The target is dTDP-4-dehydrorhamnose 3,5-epimerase, a bacterial enzyme that helps make the sugar rhamnose. The site is an exposed beta strand and its neighbors, bordered by an acidic loop near the start of the chain.

Target sequence: MGSLISADDMPGVELIRLKSYPDSRGRFLETFRQNWFPGRPTMLQGNRSDSQANVLRGLHFHTKQSDYWYVPQGYVYVGLADLRRGSPTEGKIVGLELGKEDLGLYIPPGVAHGYYAPVAATMTYQVDFYYDNSDEFGVAWDDPELQIPWPLTGGAPILSDRDLANPRVAELDRETIPAYAELPACAF

Starting binder, a 68-residue miniprotein: SKDEKFLDELETENGKYVVVGYYNEKTGLVRLNVYSVEDGELKYLFTFQVDDKEEAKKTMKRLVKRLN

Predicted structure:
């Protein structure tokens, strides 16, 4: 399965086209297969979030966990920021949309991620670790050093109290941020 | 966006992708938007943001070569 995002864009991130099978009733598609990601860790837990219009969630990052995202209803704008220390794309930003096209997004550890819902949307995501509060870190969604180009359609976006309080990258303890060279090969 | 000026546009030799660069005069950053050409329409795929116009020139060439 080829990725629309290459290692030169942001190592370990994959954006893949999903195969849809339409008929008169609607359509069928497989949203995930483990063997689409050979060598990557096995996904262990599935989650769902439903967001009202104008909701923004993130930015979050993990030191161990990878995420796989699929939007079955509505659409979102996704912001990714490479925080991995020493990464060839350290500090770089990728933006993309999920839900308008049938796409799946794989996010490795150390890549900060969030999404904005211009319309009500459902996000489903699978992760390769059971929930671990000690591996849940945040970065400010509006960090001026990141400059994620959120397509805000209303007034101020709606965030949780936690996400509103996320630190800027400059305020993070650098030891919290994963070192690119120390990440396991299966994160790529 | 309102603060951004068109910088450049390149298409792949296979005609299937277009990369468009926009320069932000306030931040100095360049957004490189990648679109697929499907049924005669541009469909947005992703944006790669780079630090300045010179990096943008190199990155646009890399993107069109890879997507070709």
């Amino acid at each position: 399965m080829g990725s629309l995002i290459s290692a030169d864009d942001m190592p370990g991130v994959e954006l893949i086209r999903l195969k849809s099978y339409p008929d008169s009733r609607g359509r069928f598609l497989e949203t995930f297969r483990q063997n689409w990601f050979p060598g990557r860790p096995t996904m262990l837990q599935g989650n769902r979030s439903d967001s009202q219009a104008n909701v923004l969630r993130g930015l979050h990052f993990h030191t161990k966990q990878s995420d796989y995202w699929y939007v079955p209803q509505g659409y979102v704008y996704v912001g990714l920021a490479d925080l991995r220390r020493g990464s060839p794309t350290e500090g770089k930003i990728v933006g993309l949309e999920l839900g308008k096209e049938d796409l799946g997004l794989y996010i490795p550890p150390g890549v900060a991620h969030g999404y904005y819902a211009p319309v009500a949307a459902t996000m489903t995501y699978q992760v390769d670790f059971y929930y671990d509060n000690s591996d849940e870190f945040g970065v400010a969604w509006d960090d001026p050093e990141l400059q994620i180009p959120w397509p805000l359609t209303g007034g101020a976006p709606i965030l949780s109290d936690r996400d509103l309080a996320n630190p800027r990258v400059a305020e993070l303890d650098r030891e919290t941020i994963p070192a690119y060279a120390e990440l396991p090969a299966c994160a790529f | 966006s309102k603060d951004e000026k068109f910088l450049d546009e390149l298409e792949t030799e296979n005609g299937k992708y277009v990369v468009v660069g926009y320069y932000n005069e306030k931040t100095g950053l360049v957004r490189l938007n990648v679109y697929s050409v499907e049924d005669g329409e541009l469909k947005y795929l992703f944006t790669f943001q780079v630090d300045d116009k010179e990096e943008a020139k190199k990155t646009m060439k890399r993107l069109v070569k890879r997507l070709n």

The binder's fourth strand pairs with the target's strand around Ile93 and Gly95, while its helix meets the target's Leu4, Ser6, Asp8 and Asp9. All structures and outcomes here are computed, with no experiment behind them. Each variant changes binder residues in the working design, the best one so far.

## Variant 1: positions 44 and 45

Q: Tyr44 hydrogen-bonds to the target's Gly95 backbone and rests against Leu96 and Glu97; Leu45 touches the target's Leu4. With alanine in place of Tyr44 and glutamate in place of Leu45, is less affinity predicted?

A: Yes, far less, and no reliable pose emerges. Removing nonpolar surface from the pairing strand probably hurts, though either change could be responsible.

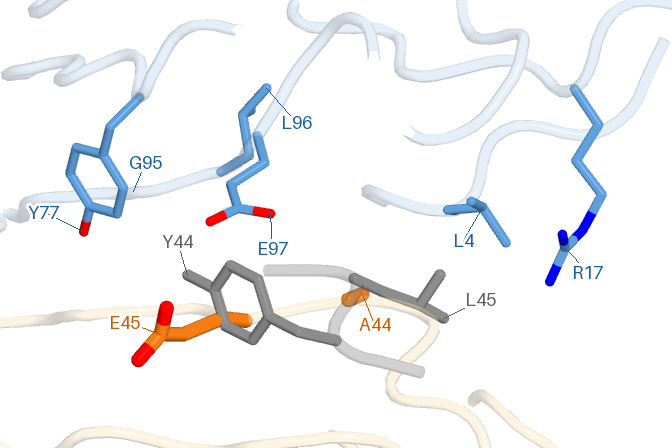
Ala44 and Glu45 overlaid on the earlier pose near the target's Leu4, Gly95 and Leu96, with old side chains gray, new ones orange and target residues blue. These views use one predicted model apiece and draw its polar contacts as dashes; the text follows the consensus of the predictions, so the two can differ.

## Variant 2: positions 44 and 66

Q: Arg66, on the helix, hydrogen-bonds to the target's Leu4 backbone and Ser6 and forms a salt bridge with Asp9. Does phenylalanine in place of Arg66, with leucine in place of Tyr44, lose predicted affinity?

A: Yes, a great deal, and the binder cannot be placed confidently. Neither new side chain can hydrogen-bond, which may contribute.

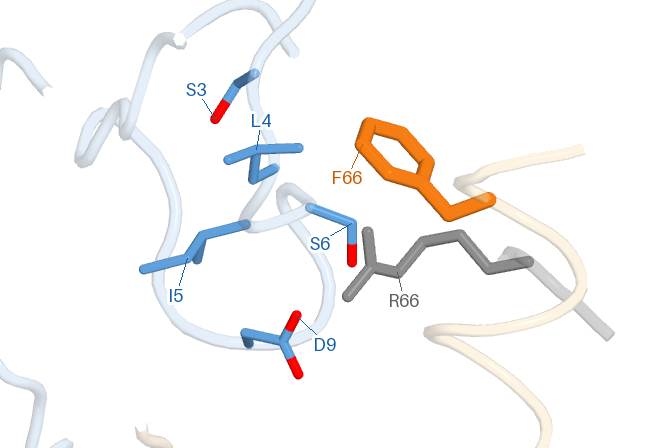
Phenylalanine in place of Arg66, by the target's Leu4, Ser6 and Asp9.

## Variant 3: position 43

Q: Lys43 forms a salt bridge with the target's Glu101. Does alanine in place of Lys43 improve modelled binding?

A: No, it is a regression. Alanine hardly reaches Glu101, and although other contacts shift too, the missing charge pair is a likely cause.

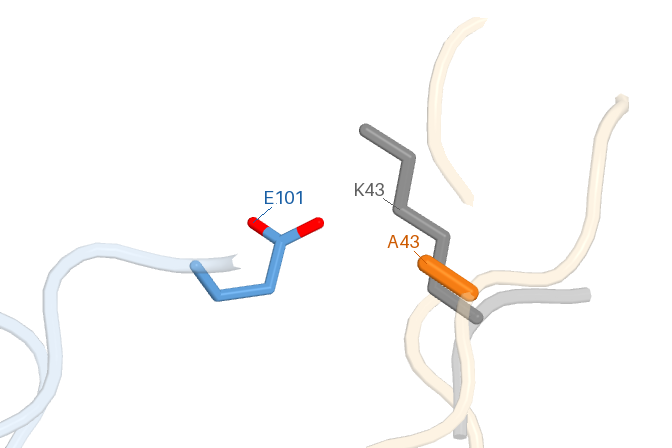
Alanine in place of Lys43, with the target's Glu101.

## Variant 4: position 31

Q: Arg31, on the third strand, leans on the target's Pro149. With phenylalanine in place of Arg31, should we expect improvement?

A: No, expect a decline. The ring settles on the target's Ile93 instead, while the binder's Glu38 loses its salt bridge to the target's Arg17. The new contact apparently fails to offset the rearrangement.

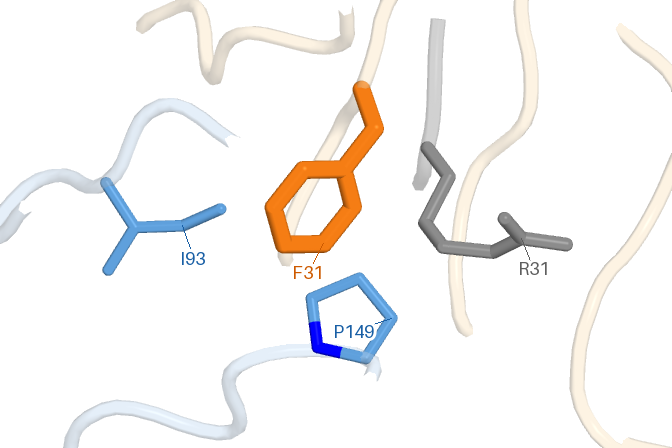
Phenylalanine in place of Arg31, with the target's Ile93 and Pro149.

## Variant 5: position 44

Q: Tyr44 both packs against the target's strand and hydrogen-bonds to it. Predicted gain, loss or no change from phenylalanine in place of Tyr44?

A: Gain, and Phe44 joins the working design. The hydrogen bond goes, but the ring keeps the target's Leu96 and Glu97 and adds packing against Tyr77 and Gly95. Dropping the hydroxyl probably lets it sit more snugly. Elsewhere, the binder's Tyr17 replaces Glu38 as partner to the target's Arg17.

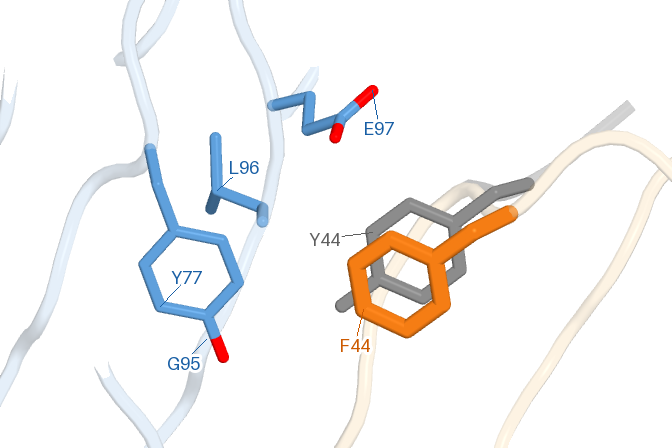
Phenylalanine in place of Tyr44, among the target's Tyr77, Gly95, Leu96 and Glu97.

## Variant 6: positions 48, 51 and 62

Q: Phe48 touches the target's Asp9, while Asp51 and Arg62 form salt bridges with its Lys92 and Asp8, respectively. Is less affinity predicted with isoleucine in place of Phe48, leucine in place of Asp51 and isoleucine in place of Arg62?

A: Yes, much less, with no dependable pose. Greasy side chains presumably suit these charged partners poorly, but the three effects cannot be separated.

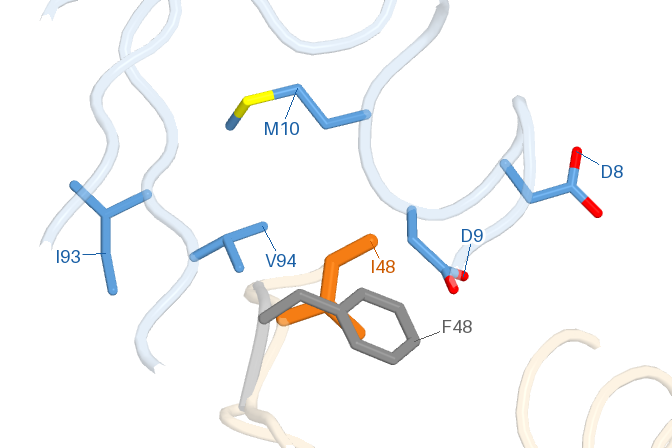
Isoleucine in place of Phe48, overlaid on the earlier pose near the target's Asp9 and Val94.

## Variant 7: position 46

Q: Phe46 nestles against the target's Leu4, Ile5 and Leu96. Does leucine in place of Phe46 lose predicted affinity?

A: Yes, affinity falls. Leucine keeps Leu4 and Leu96 but misses Ile5, so it seems too small to span this hydrophobic patch.

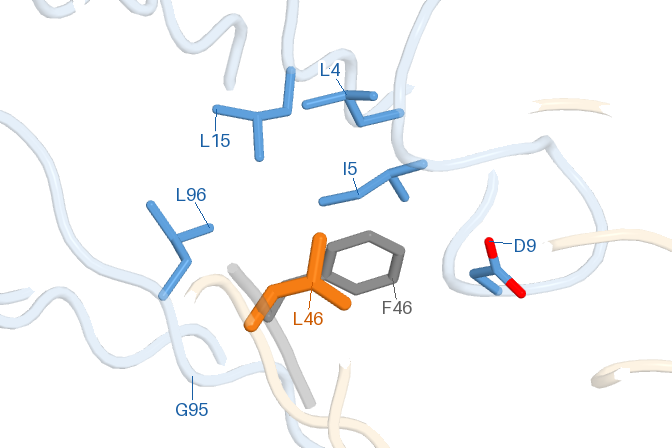
Leucine in place of Phe46, with the target's Leu4, Ile5 and Leu96.

## Variant 8: position 46 again

Q: At the same patch, does glutamate in place of Phe46 improve modelled binding?

A: No, it is a severe regression, leaving no trustworthy pose. Burying a charge among nonpolar side chains is costly, which would explain why glutamate fares worse than leucine.

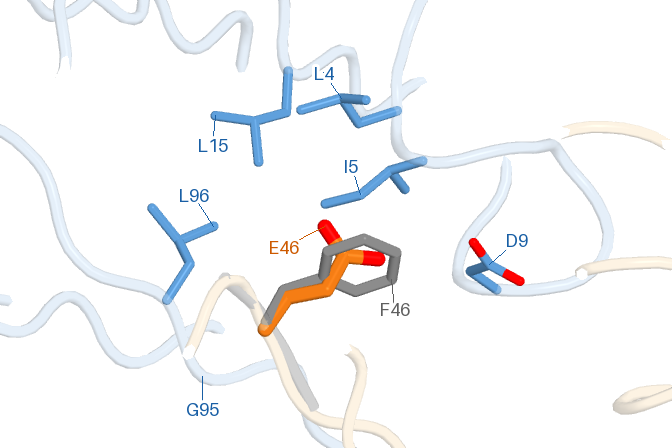
Glutamate in place of Phe46, overlaid on the earlier pose by the target's Leu4, Ile5 and Leu96.

## Variant 9: positions 45 and 49

Q: Leu45 now only grazes the target, while Gln49 touches the target's Lys92 and Ile93 and hydrogen-bonds to the Ile93 backbone. Should we expect improvement from phenylalanine in place of Leu45 and glutamate in place of Gln49?

A: No, expect a steep decline. Glu49 keeps the old contacts and Phe45 reaches the target's Leu4, but the binder's Phe46 loses Leu4 and Ile5. The new ring may displace its neighbor, though the added charge could also matter.

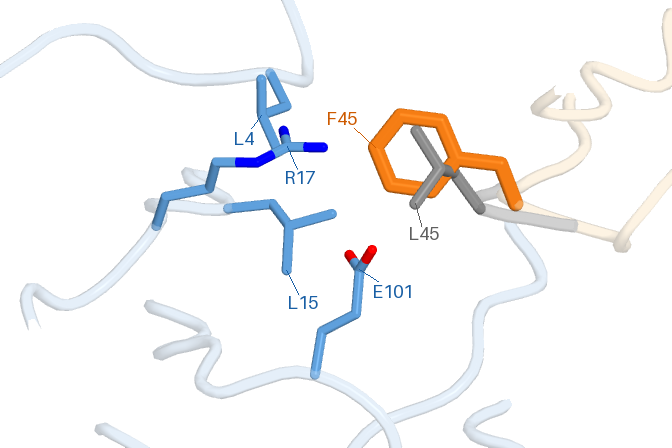
Phenylalanine in place of Leu45, near the target's Leu4, Leu15 and Arg17.

## Variant 10: position 38

Q: Glu38 lies close to the target's Glu101, another acid. Predicted gain, loss or no change from lysine in place of Glu38?

A: Gain, and Lys38 is carried forward. It forms a salt bridge with Glu101, and the binder's Phe46 picks up the target's Leu15. Turning repulsion into attraction seems to outweigh lying near the target's positive Arg17.

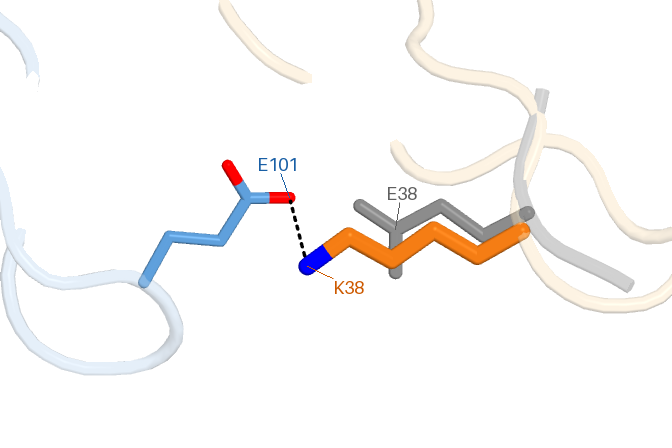
Lysine in place of Glu38, with the target's Glu101.

## Variant 11: positions 16, 51 and 66

Q: Lys16 has no lasting target contact, Asp51 pairs with the target's Lys92, and Arg66 engages its Leu4, Ser6 and Asp9. Is less affinity predicted with leucine in place of Lys16, lysine in place of Asp51 and histidine in place of Arg66?

A: No, more, and all three stay. His66 hydrogen-bonds to the target's Ser3 backbone and rests on Ser6, while Leu16 and Lys51 make no persistent contact. The salt bridges from 51 and 66 appear dispensable, but no single change can claim the gain.

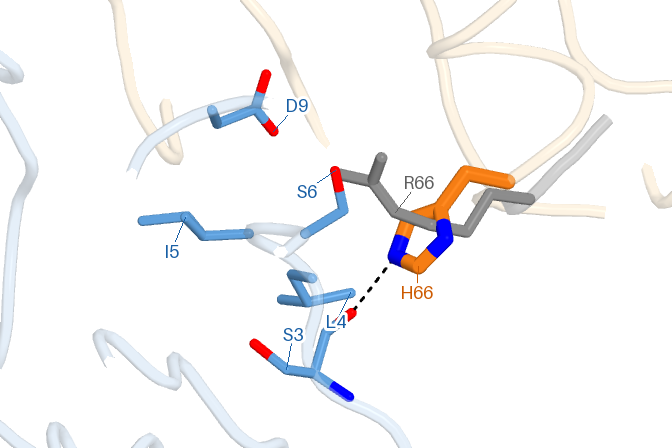
Histidine in place of Arg66, by the target's Ser3, Ser6 and Asp9.

## Variant 12: positions 44, 46 and 62

Q: Phe44 and Phe46 flank the target's Leu96, and Arg62 engages its Ser6, Asp8 and Asp9. Is predicted affinity lost with methionine in place of Phe44, aspartate in place of Phe46 and glutamine in place of Arg62?

A: Yes, heavily, and no convincing pose remains. Asp46 is a strong suspect, since glutamate alone was so damaging there, but the others may contribute.

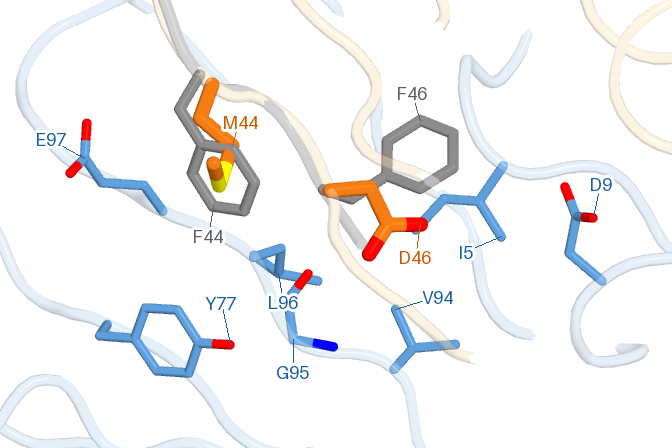
Met44 and Asp46 overlaid on the earlier pose, near the target's Ile5, Tyr77 and Leu96.

## Variant 13: positions 31 and 44

Q: Arg31 now just brushes the target's Pro149, while Phe44 lies against its Tyr77, Leu96 and Glu97. Does tryptophan in place of Arg31, with leucine in place of Phe44, improve modelled binding?

A: No, it is a large regression. Trp31 finds no stable partner, and Leu44 merely skims the target's Glu97. Lost ring packing is a plausible cause, though a ring at 31 also hurt earlier.

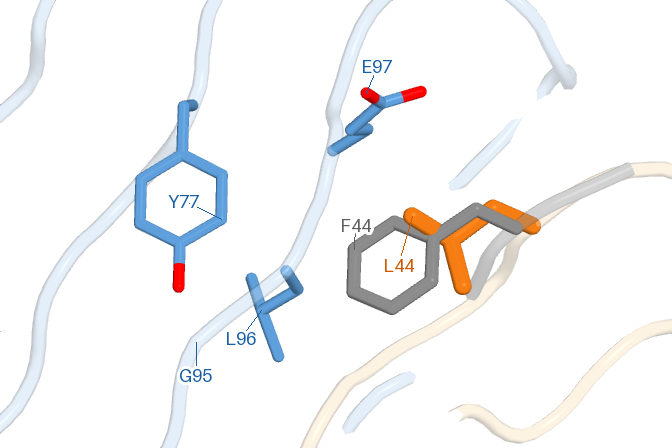
Leucine in place of Phe44, with the target's Tyr77, Leu96 and Glu97.

## Variant 14: positions 9 and 43

Q: Glu9 makes no regular contact, and Lys43 by now scarcely meets the target's Glu101. Should we expect improvement from lysine in place of Glu9 and histidine in place of Lys43?

A: Yes, improvement is expected, and both enter the working design. Lys9 stays clear of the target and His43 only grazes Glu101, so the contacts do not explain the gain.

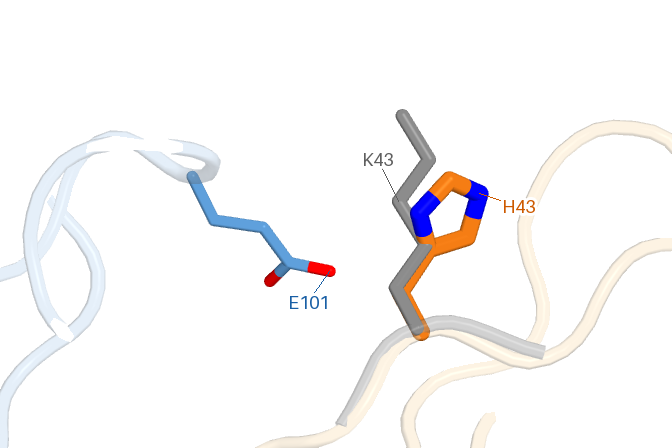
Histidine in place of Lys43, with the target's Glu101.

## Variant 15: positions 5 and 48

Q: Lys5 has no consistent partner, and Phe48 covers the target's Asp9 and Val94. Predicted gain, loss or no change from glutamate in place of Lys5 and isoleucine in place of Phe48?

A: Loss. Ile48 keeps Asp9 but gives up Val94, while Glu5 remains out of contact. Shorter reach at 48 is the likelier reason, though that change is never tested alone.

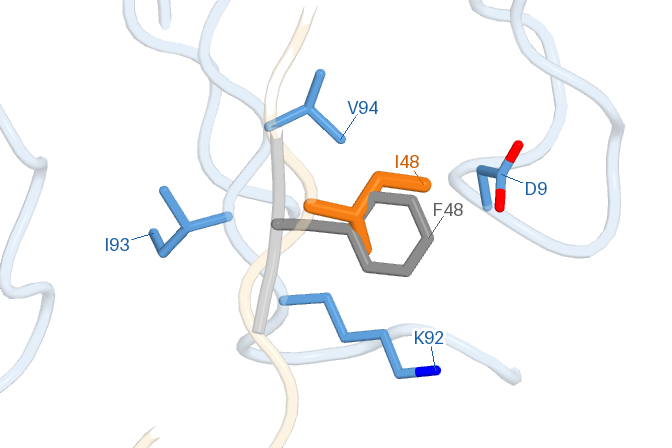
Isoleucine in place of Phe48, with the target's Asp9 and Val94.

## Variant 16: positions 17 and 45

Q: The binder's Tyr17 touches the target's Leu4 and hydrogen-bonds to its Arg17; Leu45 pairs backbone to backbone with the target's Glu97. Is less affinity predicted with isoleucine in place of both Tyr17 and Leu45?

A: No, about the same, and the working design stands. Ile45 keeps the backbone bond, while Ile17 hardly touches the target, suggesting that the tyrosine's contacts are not essential.

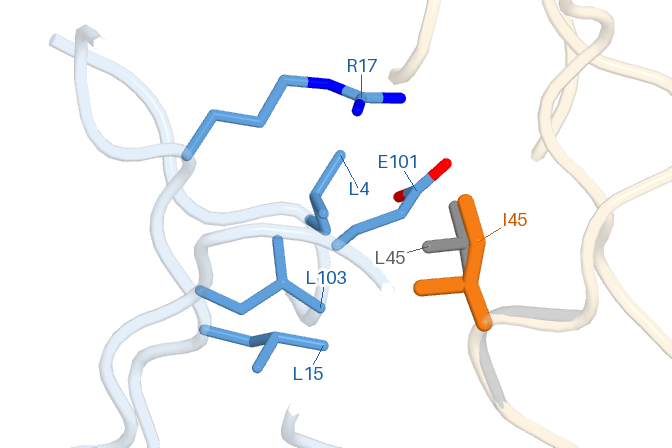
Isoleucine in place of Leu45, near the target's Leu4, Arg17 and Glu101.

## What this target wants

The best design is variant 14, carrying Lys9, Leu16, Lys38, His43, Phe44, Lys51 and His66. It has a confidently modelled interface and is predicted to bind far better than the start.

Final sequence: SKDEKFLDKLETENGLYVVVGYYNEKTGLVRLNVYSVKDGELHFLFTFQVKDKEEAKKTMKRLVKHLN

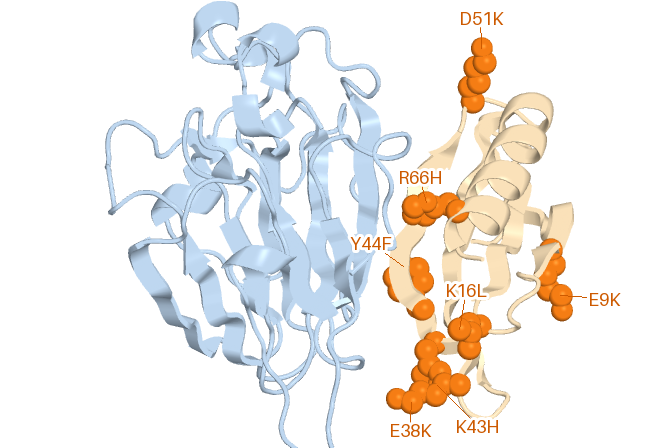
The final complex, with the target pale blue, the binder pale orange and side chains that differ from the start as orange spheres.

The predictions favor a paired strand lined with aromatic rings. The binder's Leu45 and Thr47 make backbone hydrogen bonds to the target's Glu97 and Gly95. Phenylalanine suits position 44, against the target's Tyr77, Leu96 and Glu97, and position 46, against its Leu4, Ile5 and Leu96. With weaker evidence, it also suits position 48, over the target's Asp9 and Val94.

Around that core, they favor polar partners. Lysine beats glutamate at 38, near the target's Glu101, although the binder's Ser36 is what bonds to that acid in the final model. Arg62 serves the target's Ser6, Asp8 and Asp9, and His66 fits against its Ser3 and Ser6, though neither is tested alone.

Above all, the predictions argue against an acid at 46. They also discourage smaller or nonaromatic side chains at 44, 46 and 48, bulky rings at 31, and removing a charge pair such as Lys43's while it is still engaged.